# An antibody Fv against a pneumococcal UPF0473 protein

The only tryptophan of UPF0473 protein SP70585_0254, from Streptococcus pneumoniae, lay in a helix among acidic residues. That helix, a short strand and an acidic loop formed much of the site for the antibody Fv examined here. Nothing was assayed: every structure and every effect on binding was predicted by a model.

Target sequence: MSHDHNHDHEERELITLVDEQGNETLFEILLTIDGKEEFGKNYVLLVPVNAEEDEDGQVEIQAYSFIENEDGTEGELQPIPEDSEDEWNMIEEVFNSFMEE

Starting Fv: VH: QVQLVQSGAEVKKPGASVKVSCKASGYTLRAYAINWMRQAPGQGLEWMGWIKELIDKTTYADKFQGRVTFTLDTSISTAYMELSRLRSDDTAVYYCARTSLIYRSSGERAIWGQGTLVTVSS VL: DVVMTQSPLSLPVTLGQPASISCRSSQSLLHFNGKNMLHWYLQKPGQSPQLLIYEASNRDSGVPDRFSGSGSGTDFTLKISRVEAEDVGVYYCMQTIRSPYTFGQGTKLEIK

A model of the two together, with the target as the first chain:
Amino acid sequence: MSHDHNHDHEERELITLVDEQGNETLFEILLTIDGKEEFGKNYVLLVPVNAEEDEDGQVEIQAYSFIENEDGTEGELQPIPEDSEDEWNMIEEVFNSFMEE
Amino acid sequence: QVQLVQSGAEVKKPGASVKVSCKASGYTLRAYAINWMRQAPGQGLEWMGWIKELIDKTTYADKFQGRVTFTLDTSISTAYMELSRLRSDDTAVYYCARTSLIYRSSGERAIWGQGTLVTVSS
Amino acid sequence: DVVMTQSPLSLPVTLGQPASISCRSSQSLLHFNGKNMLHWYLQKPGQSPQLLIYEASNRDSGVPDRFSGSGSGTDFTLKISRVEAEDVGVYYCMQTIRSPYTFGQGTKLEIK
Repeated sequence: MSHDHNHDHEERELITLVDEQGNETLFEILLTIDGKEEFGKNYVLLVPVNAEEDEDGQVEIQAYSFIENEDGTEGELQPIPEDSEDEWNMIEEVFNSFMEE
Repeated sequence: QVQLVQSGAEVKKPGASVKVSCKASGYTLRAYAINWMRQAPGQGLEWMGWIKELIDKTTYADKFQGRVTFTLDTSISTAYMELSRLRSDDTAVYYCARTSLIYRSSGERAIWGQGTLVTVSS
Repeated sequence: DVVMTQSPLSLPVTLGQPASISCRSSQSLLHFNGKNMLHWYLQKPGQSPQLLIYEASNRDSGVPDRFSGSGSGTDFTLKISRVEAEDVGVYYCMQTIRSPYTFGQGTKLEIK
């Protein structure tokens, strides 16, 4: 069970994602990354909420890109191409720095 | 370049405990899952469990439940595995390995430490 | 526990010839995300294990293309198209579909 949901009201931004099989999973937004200048898009890292306590051992955090709509709201989340090494390297660097705080 | 550096070899008597350290260079262990494996001399690999501090989850293989404890000291980027009530058949090389917590469909890379020989003898 | 069975356990190969190693699991390794949670490692003499193939068929970065993996469900194969001297060591398959994660017994590849 995630303690963030119960202990940190300031950080409880939640989003629901649907997998390829139609299953819904609730996520908490861990971090957003402003990549507009370098990549023309922004990024979000998502941590599953209370969904994986019985599951064995897979990567927990999802990363997606998005572009702001004209009105300044967030656009649809898009997968990051698996061969986009520069984007993945940047995401990993920012995530590692965030975790060092 | 990511590296995991483990503590040096140890010799212990039956009934004692051993605590093996695994230190990461240039990054925080909070960003990863830390796995522990062992390999008895001349034998295959055995998974002992993992710790994922970010989501506050630790899993021990049933064989080691009650004898093993995994911890992290994030201030010094070091993971620990402590195994108690040692027996002669706990003699093995113990490995830590990190895996990413971030899903990436093109692959998840395990990085292993160099191994720590623990010898349990009278 | 998921039992992983490798064959052969000993594999002497002439330099430059192909080699093939089989791994069979007691349960399906196909995850609901569509991926087979089967990985291949090489442990060279005196070294820690290094990843070769992840999720049945994907080569890890820096692994020569003479290594390939195939299979799905319960039957998996690692192939080396042309064995080189640096390929000597023990090959392990590993499953990560269910705790405890388990390894095959290992296949020792030697140049004869």

Residues are numbered sequentially along each chain, with heavy and light denoting the antibody chains. At the start, heavy CDR-H1 lay against the target helix from F95 to E100, CDR-H3 reached from target I61 to W88, and light CDR-L3 met the target loop at D56 and Q58. Each variant was compared with the parent sequence, meaning the best design up to that point.

## 1. Heavy W50N

Heavy W50, in CDR-H2, rested against target G57. With asparagine in its place, predicted binding stayed about level, and the parent sequence was kept.

The asparagine made no steady contact, and the pose shifted. Heavy K52, I55 and K57 reached target V59, V47 and A51, respectively, while heavy A31 left target F95 and light S99 left target D56. Gains and losses probably cancelled.

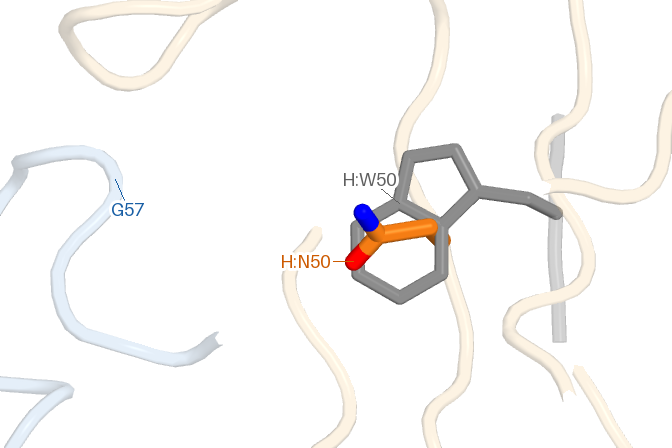
Heavy W50N beside target G57, with the old side chain in gray, the new one in orange and the target in blue. Each close-up shows one of several predicted models, with close polar atoms joined by dashes; only those that persist from model to model count as bonds in the text.

## 2. Heavy Y103F

Heavy Y103, in CDR-H3, paired its backbone with that of target I61 and lay against target Q62. With Y103F applied, predicted binding was greatly reduced.

No reliable pose emerged. Phenylalanine lacks only the hydroxyl, which suggested a role for that group, although the parent's contacts did not explain so large a loss.

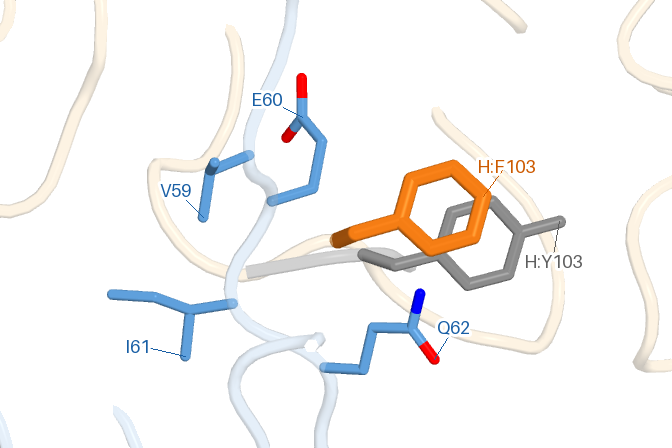
Heavy Y103F with target V59, E60, I61 and Q62.

## 3. Heavy T28S and R30G

In CDR-H1, heavy T28 touched target E100, while heavy R30 lay along target M99 and hydrogen-bonded to its backbone. When both substitutions were tried, binding dropped steeply in the model.

The Fv could not be placed with confidence. Trimming both side chains may have loosened its hold on the helix end, but this variant alone could not divide the blame.

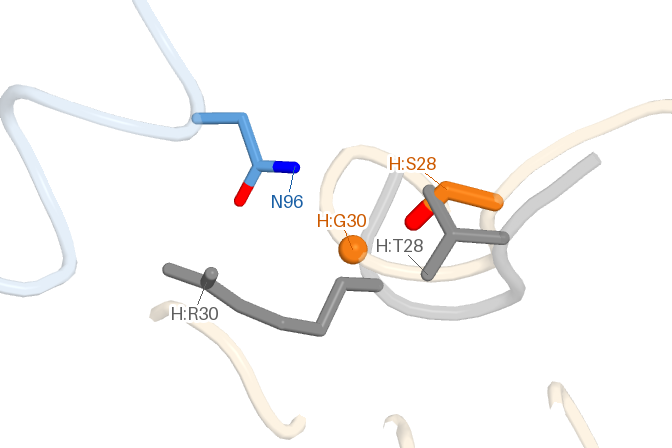
Heavy T28S and R30G near target N96, with the old binder laid onto the new pose.

## 4. Heavy A31I and light T96R

Heavy A31 sat against target F95 and N96, and the backbone of light T96 hydrogen-bonded to target Q58. Together, these substitutions in the binding region were predicted to disfavor binding.

The pose was uncertain. Both new side chains were larger, so crowding at either position was a plausible cause.

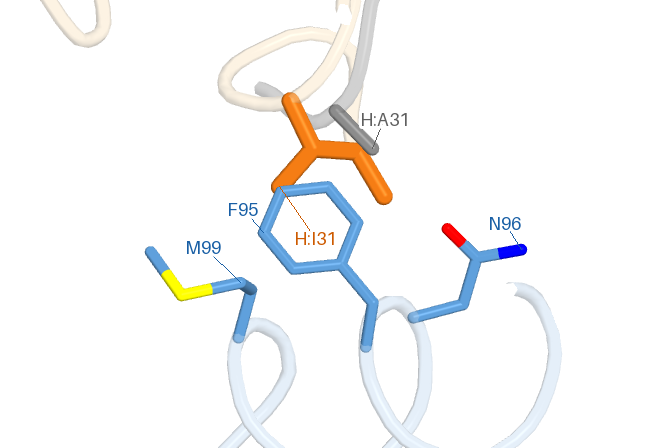
Heavy A31I with target F95, N96 and M99.

## 5. Heavy I102R

Heavy I102, in CDR-H3, nestled against target I61 and F95. Given arginine there, the model expected sharply diminished binding.

No dependable contacts could be read. A long, charged side chain probably suited this nonpolar patch poorly, since burying a charge without a partner is costly.

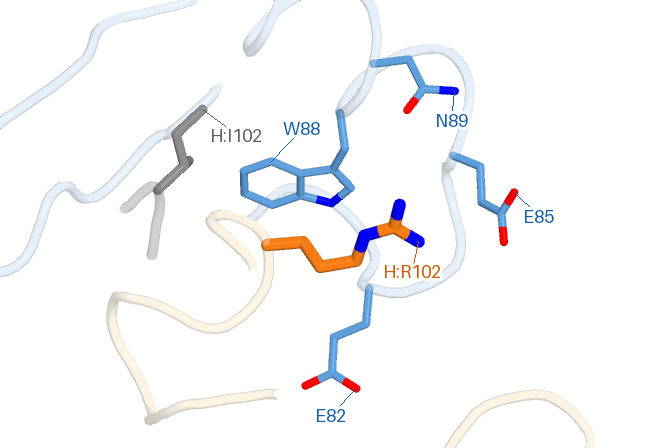
Heavy I102R with target E82, E85, W88 and N89, the old binder overlaid on the new pose.

## 6. Heavy K52I and I102Q

Heavy K52, in CDR-H2, only grazed target G57 and Q58, whereas heavy I102 pressed on target I61 and F95. For this pair of substitutions, computed binding went far down.

The model found no convincing pose. Glutamine, like arginine, would bring a polar group to the hydrophobic patch, although its effect was not tested separately.

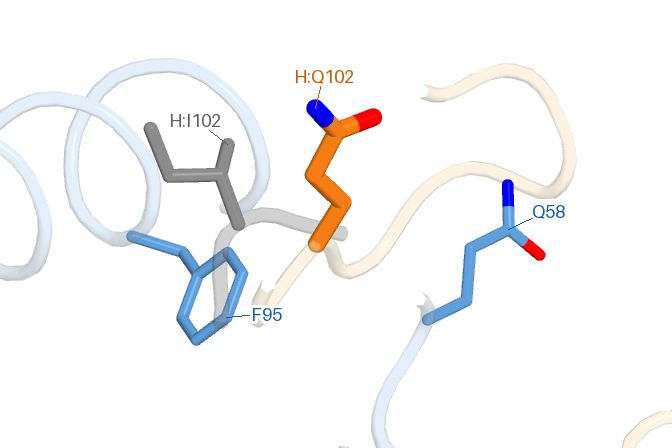
Heavy I102Q with target Q58 and F95, the old binder overlaid on the new pose.

## 7. Heavy R30G

Heavy R30, which held target M99 by packing and by a hydrogen bond to its backbone, was now replaced alone. With glycine applied, modelled binding was reduced.

The placement was unreliable, but in this parent the arginine's hold on target M99 seemed useful. The loss was milder than in variant 3, suggesting that heavy T28S had added to the damage there.

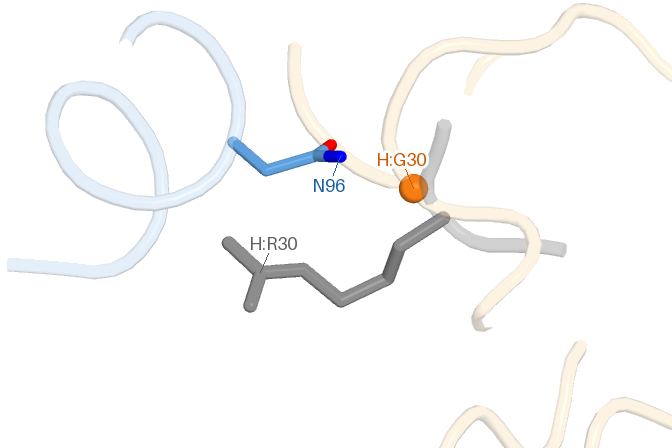
Heavy R30G near target N96, with the old binder superimposed on the new pose.

## 8. Heavy R104Y

Heavy R104, in CDR-H3, formed a salt bridge with target E85, hydrogen-bonded to the backbone of target E82 and lay on target W88. Tyrosine was tried, and binding fell according to the model.

No trustworthy pose resulted. An aromatic ring might still meet the tryptophan, but it could not supply a charge to complement the nearby glutamates.

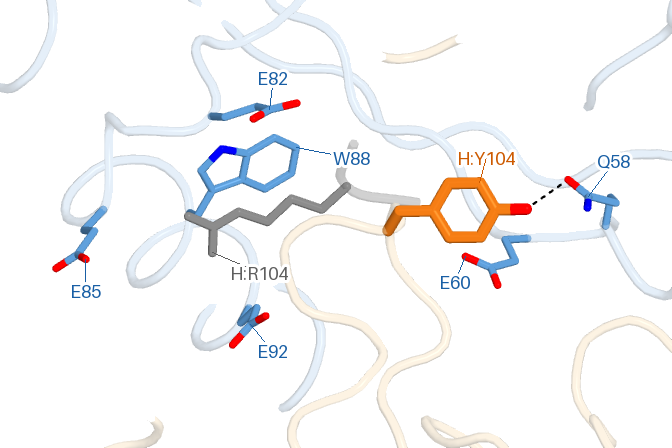
Heavy R104Y with target Q58, E60, E82, E85, W88 and E92.

## 9. Heavy Y103G

This substitution removed the heavy Y103 ring from target Q62, at a position whose backbone bonded to target I61. Glycine in this part of the interface disfavored predicted binding.

The pose was again doubtful. Added flexibility may have weakened the backbone pairing. Both substitutions here removed the hydroxyl, but the contacts did not explain why glycine cost less than phenylalanine.

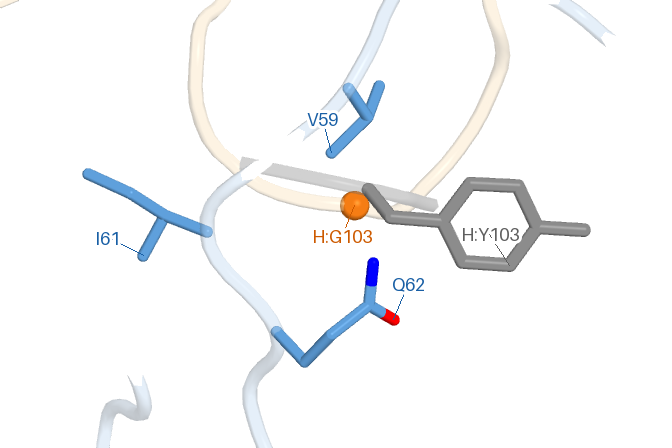
Heavy Y103G with target V59, I61 and Q62.

## 10. Heavy R104K

Lysine replaced heavy R104, the partner of target E82, E85 and W88. Given this exchange, the model expected diminished binding.

No firm geometry was obtained. Positive charge alone was apparently insufficient: arginine's flat guanidinium group can donate several hydrogen bonds while lying on an aromatic ring, which lysine imitates poorly.

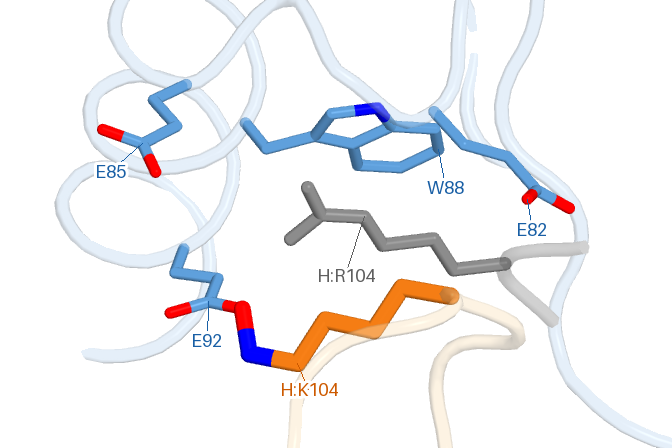
Heavy R104K with target E82, E85, W88 and E92.

## 11. Heavy K52I

Heavy K52, which brushed target G57 and Q58, was changed on its own. Predicted binding went up, and this variant became the parent sequence.

The isoleucine only skimmed target V59, but neighboring heavy I55 now packed against target A51 and E52. Light S99 lost target D56, and light E55 approached the like charge of target E60. The benefit may have come from better seating of CDR-H2. The result also pointed to heavy I102Q as the likely liability in variant 6.

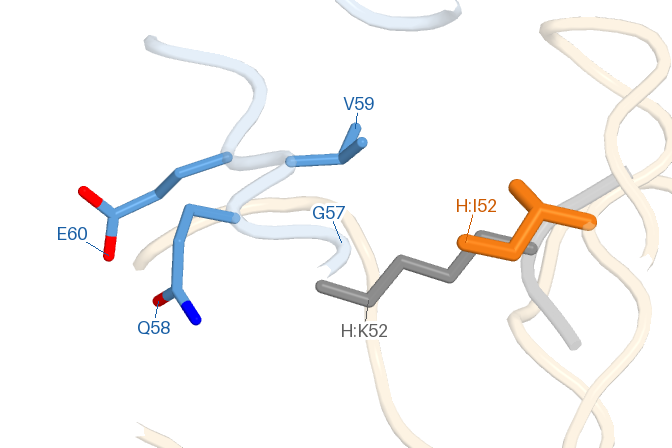
Heavy K52I with target G57, Q58, V59 and E60.

## 12. Heavy T28S and S106G

In the new parent, heavy T28 contacted target N96, M99 and E100, and heavy S106 lightly touched target E82. With both substitutions applied, predicted binding was roughly maintained, and neither was carried forward.

Heavy S28 kept only target E100, and the heavy G106 backbone bonded to target E92. Heavy Y32 gained a hydrogen bond to target N96, and heavy I102 reached target W88. However, heavy R104 lost its salt bridge to target E85, and heavy S105 its bond to target E82. These changes appeared to balance.

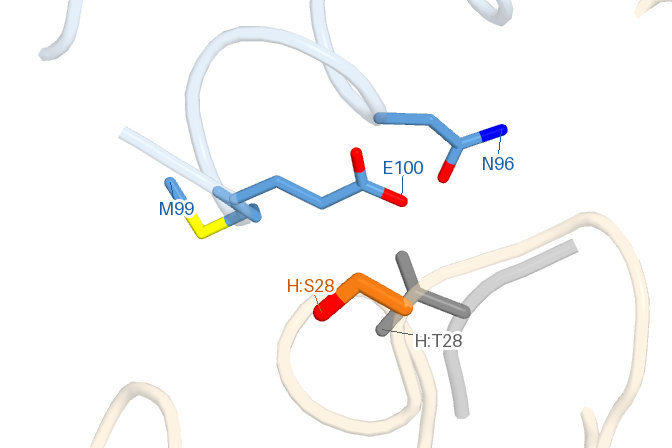
Heavy T28S with target N96, M99 and E100.

## 13. Heavy E53K and light T96S

Heavy E53, in CDR-H2, had no lasting target contact, while light T96 bonded through its backbone to target Q58. When the pair was tried, binding rose in the model, and both entered the parent sequence.

Heavy K53 likewise lacked a steady partner, and light S96 kept the backbone bond. Elsewhere, heavy W50 reached target D56 and light S99 bonded to the backbone of target E55, while heavy L101 lost its packing against target I61. Reversing a negative charge plausibly suited this acidic target, but neither substitution was isolated.

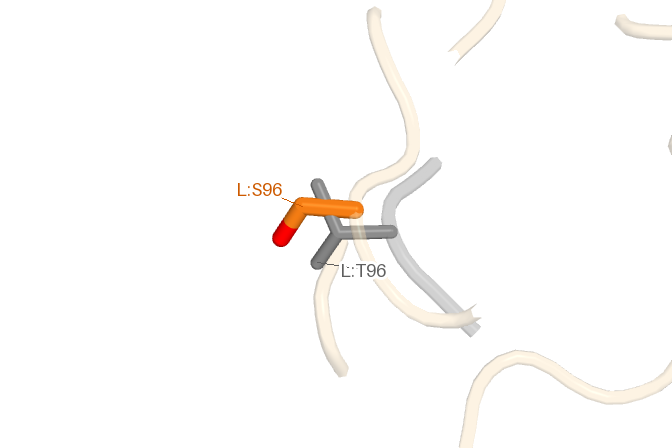
Light T96S, with no target residue close enough to be drawn.

## 14. Heavy R30G

In this parent, heavy R30 lay against target M99 and E100 and hydrogen-bonded to their backbones. Glycine at this position was predicted to favor binding, and it joined the parent sequence.

Heavy G30 hardly reached target M99, but heavy K53 now packed there, and heavy R104 gained a salt bridge with target E82. The same substitution had been unfavorable in variant 7, before heavy K52I, heavy E53K and light T96S were present. Perhaps removing the arginine now let the lysine take over at target M99.

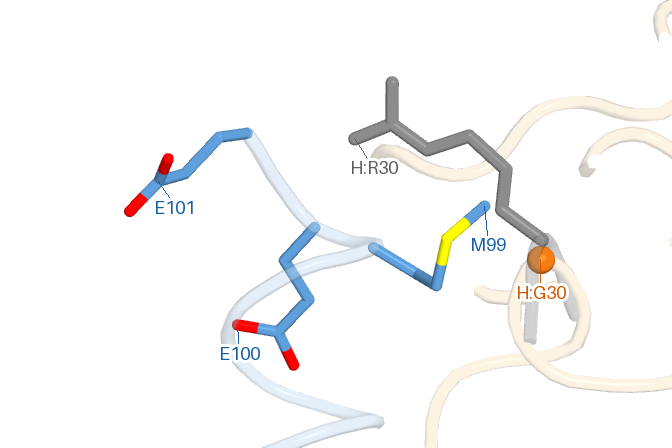
Heavy R30G with target M99, E100 and E101.

## 15. Heavy L101M

Heavy L101, in CDR-H3, bonded backbone to backbone with target I61. Given methionine, the model expected weaker binding, so leucine was retained.

Heavy M101 preserved that bond and packed against target V59, I61 and F95. Heavy Y103 also gained contact with target Q62, and heavy S106 bonded to the backbone of target E82. However, heavy W50 left target D56, and heavy K57 and light S99 lost their bonds to the backbones of target E52 and E55. Closer packing at CDR-H3 may have come at the expense of the acidic loop.

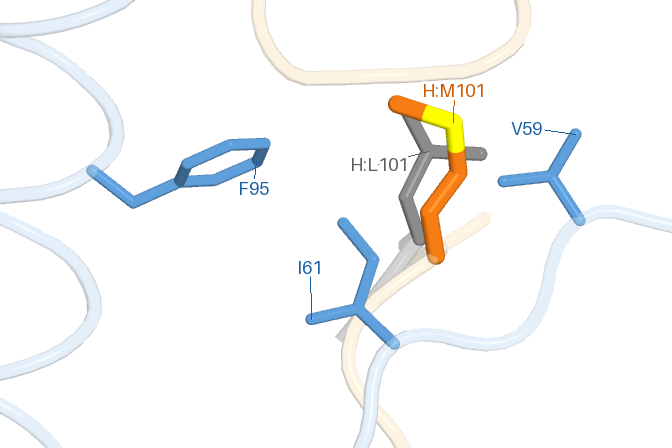
Heavy L101M with target V59, I61 and F95.

## 16. Heavy R104I

Heavy R104 now formed salt bridges with target E82 and E85, bonded to the backbone of the former and rested on target W88. With isoleucine, computed binding went down sharply, and the parent sequence stood.

No credible pose remained. Isoleucine offered neither charge nor side-chain hydrogen bonds, which may explain why the penalty was larger than those seen earlier for tyrosine and lysine.

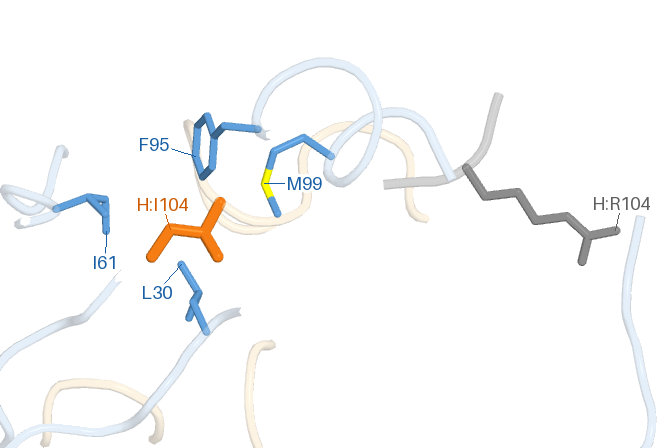
Heavy R104I with target L30, I61, F95 and M99, the old binder overlaid on the new pose.

## The resulting design

Variant 14 was the best overall. It carried heavy R30G, K52I and E53K with light T96S, had a confidently modelled interface, and was predicted to bind far better than the starting Fv.

Final Fv: VH: QVQLVQSGAEVKKPGASVKVSCKASGYTLGAYAINWMRQAPGQGLEWMGWIIKLIDKTTYADKFQGRVTFTLDTSISTAYMELSRLRSDDTAVYYCARTSLIYRSSGERAIWGQGTLVTVSS VL: DVVMTQSPLSLPVTLGQPASISCRSSQSLLHFNGKNMLHWYLQKPGQSPQLLIYEASNRDSGVPDRFSGSGSGTDFTLKISRVEAEDVGVYYCMQSIRSPYTFGQGTKLEIK

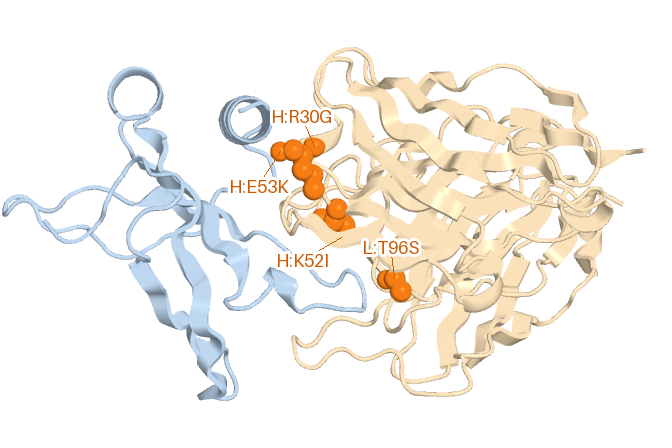
The whole final complex, with the target in pale blue, the binder in pale orange and side chains that differ from the start as orange spheres.

## What the predictions favored

The predictions favored a CDR-H3 with arginine at heavy 104 against target E82, E85 and W88, and nonpolar isoleucine at heavy 102 against target I61 and F95. Leucine at heavy 101 and tyrosine at heavy 103 were preferred where the backbone paired with target I61.

Around this core, they favored a hydrophobic CDR-H2, with isoleucine at heavy 52 and with heavy L54 and I55 covering target L30, I61, M99 and V59. Basic residues met the acidic loop, although these pairings were not tested directly: heavy K57 with target E55, light R98 with target D56, and light K35 with target E60. Glycine at heavy 30 was favored only in the later parent, where heavy K53 could cover target M99.

The predictions argued against polar residues at heavy 102, against even conservative replacement of heavy Y103 or R104, and against enlarging heavy 31 and light 96 together. Extra local packing, as with methionine at heavy 101, was not favored when contacts elsewhere were lost.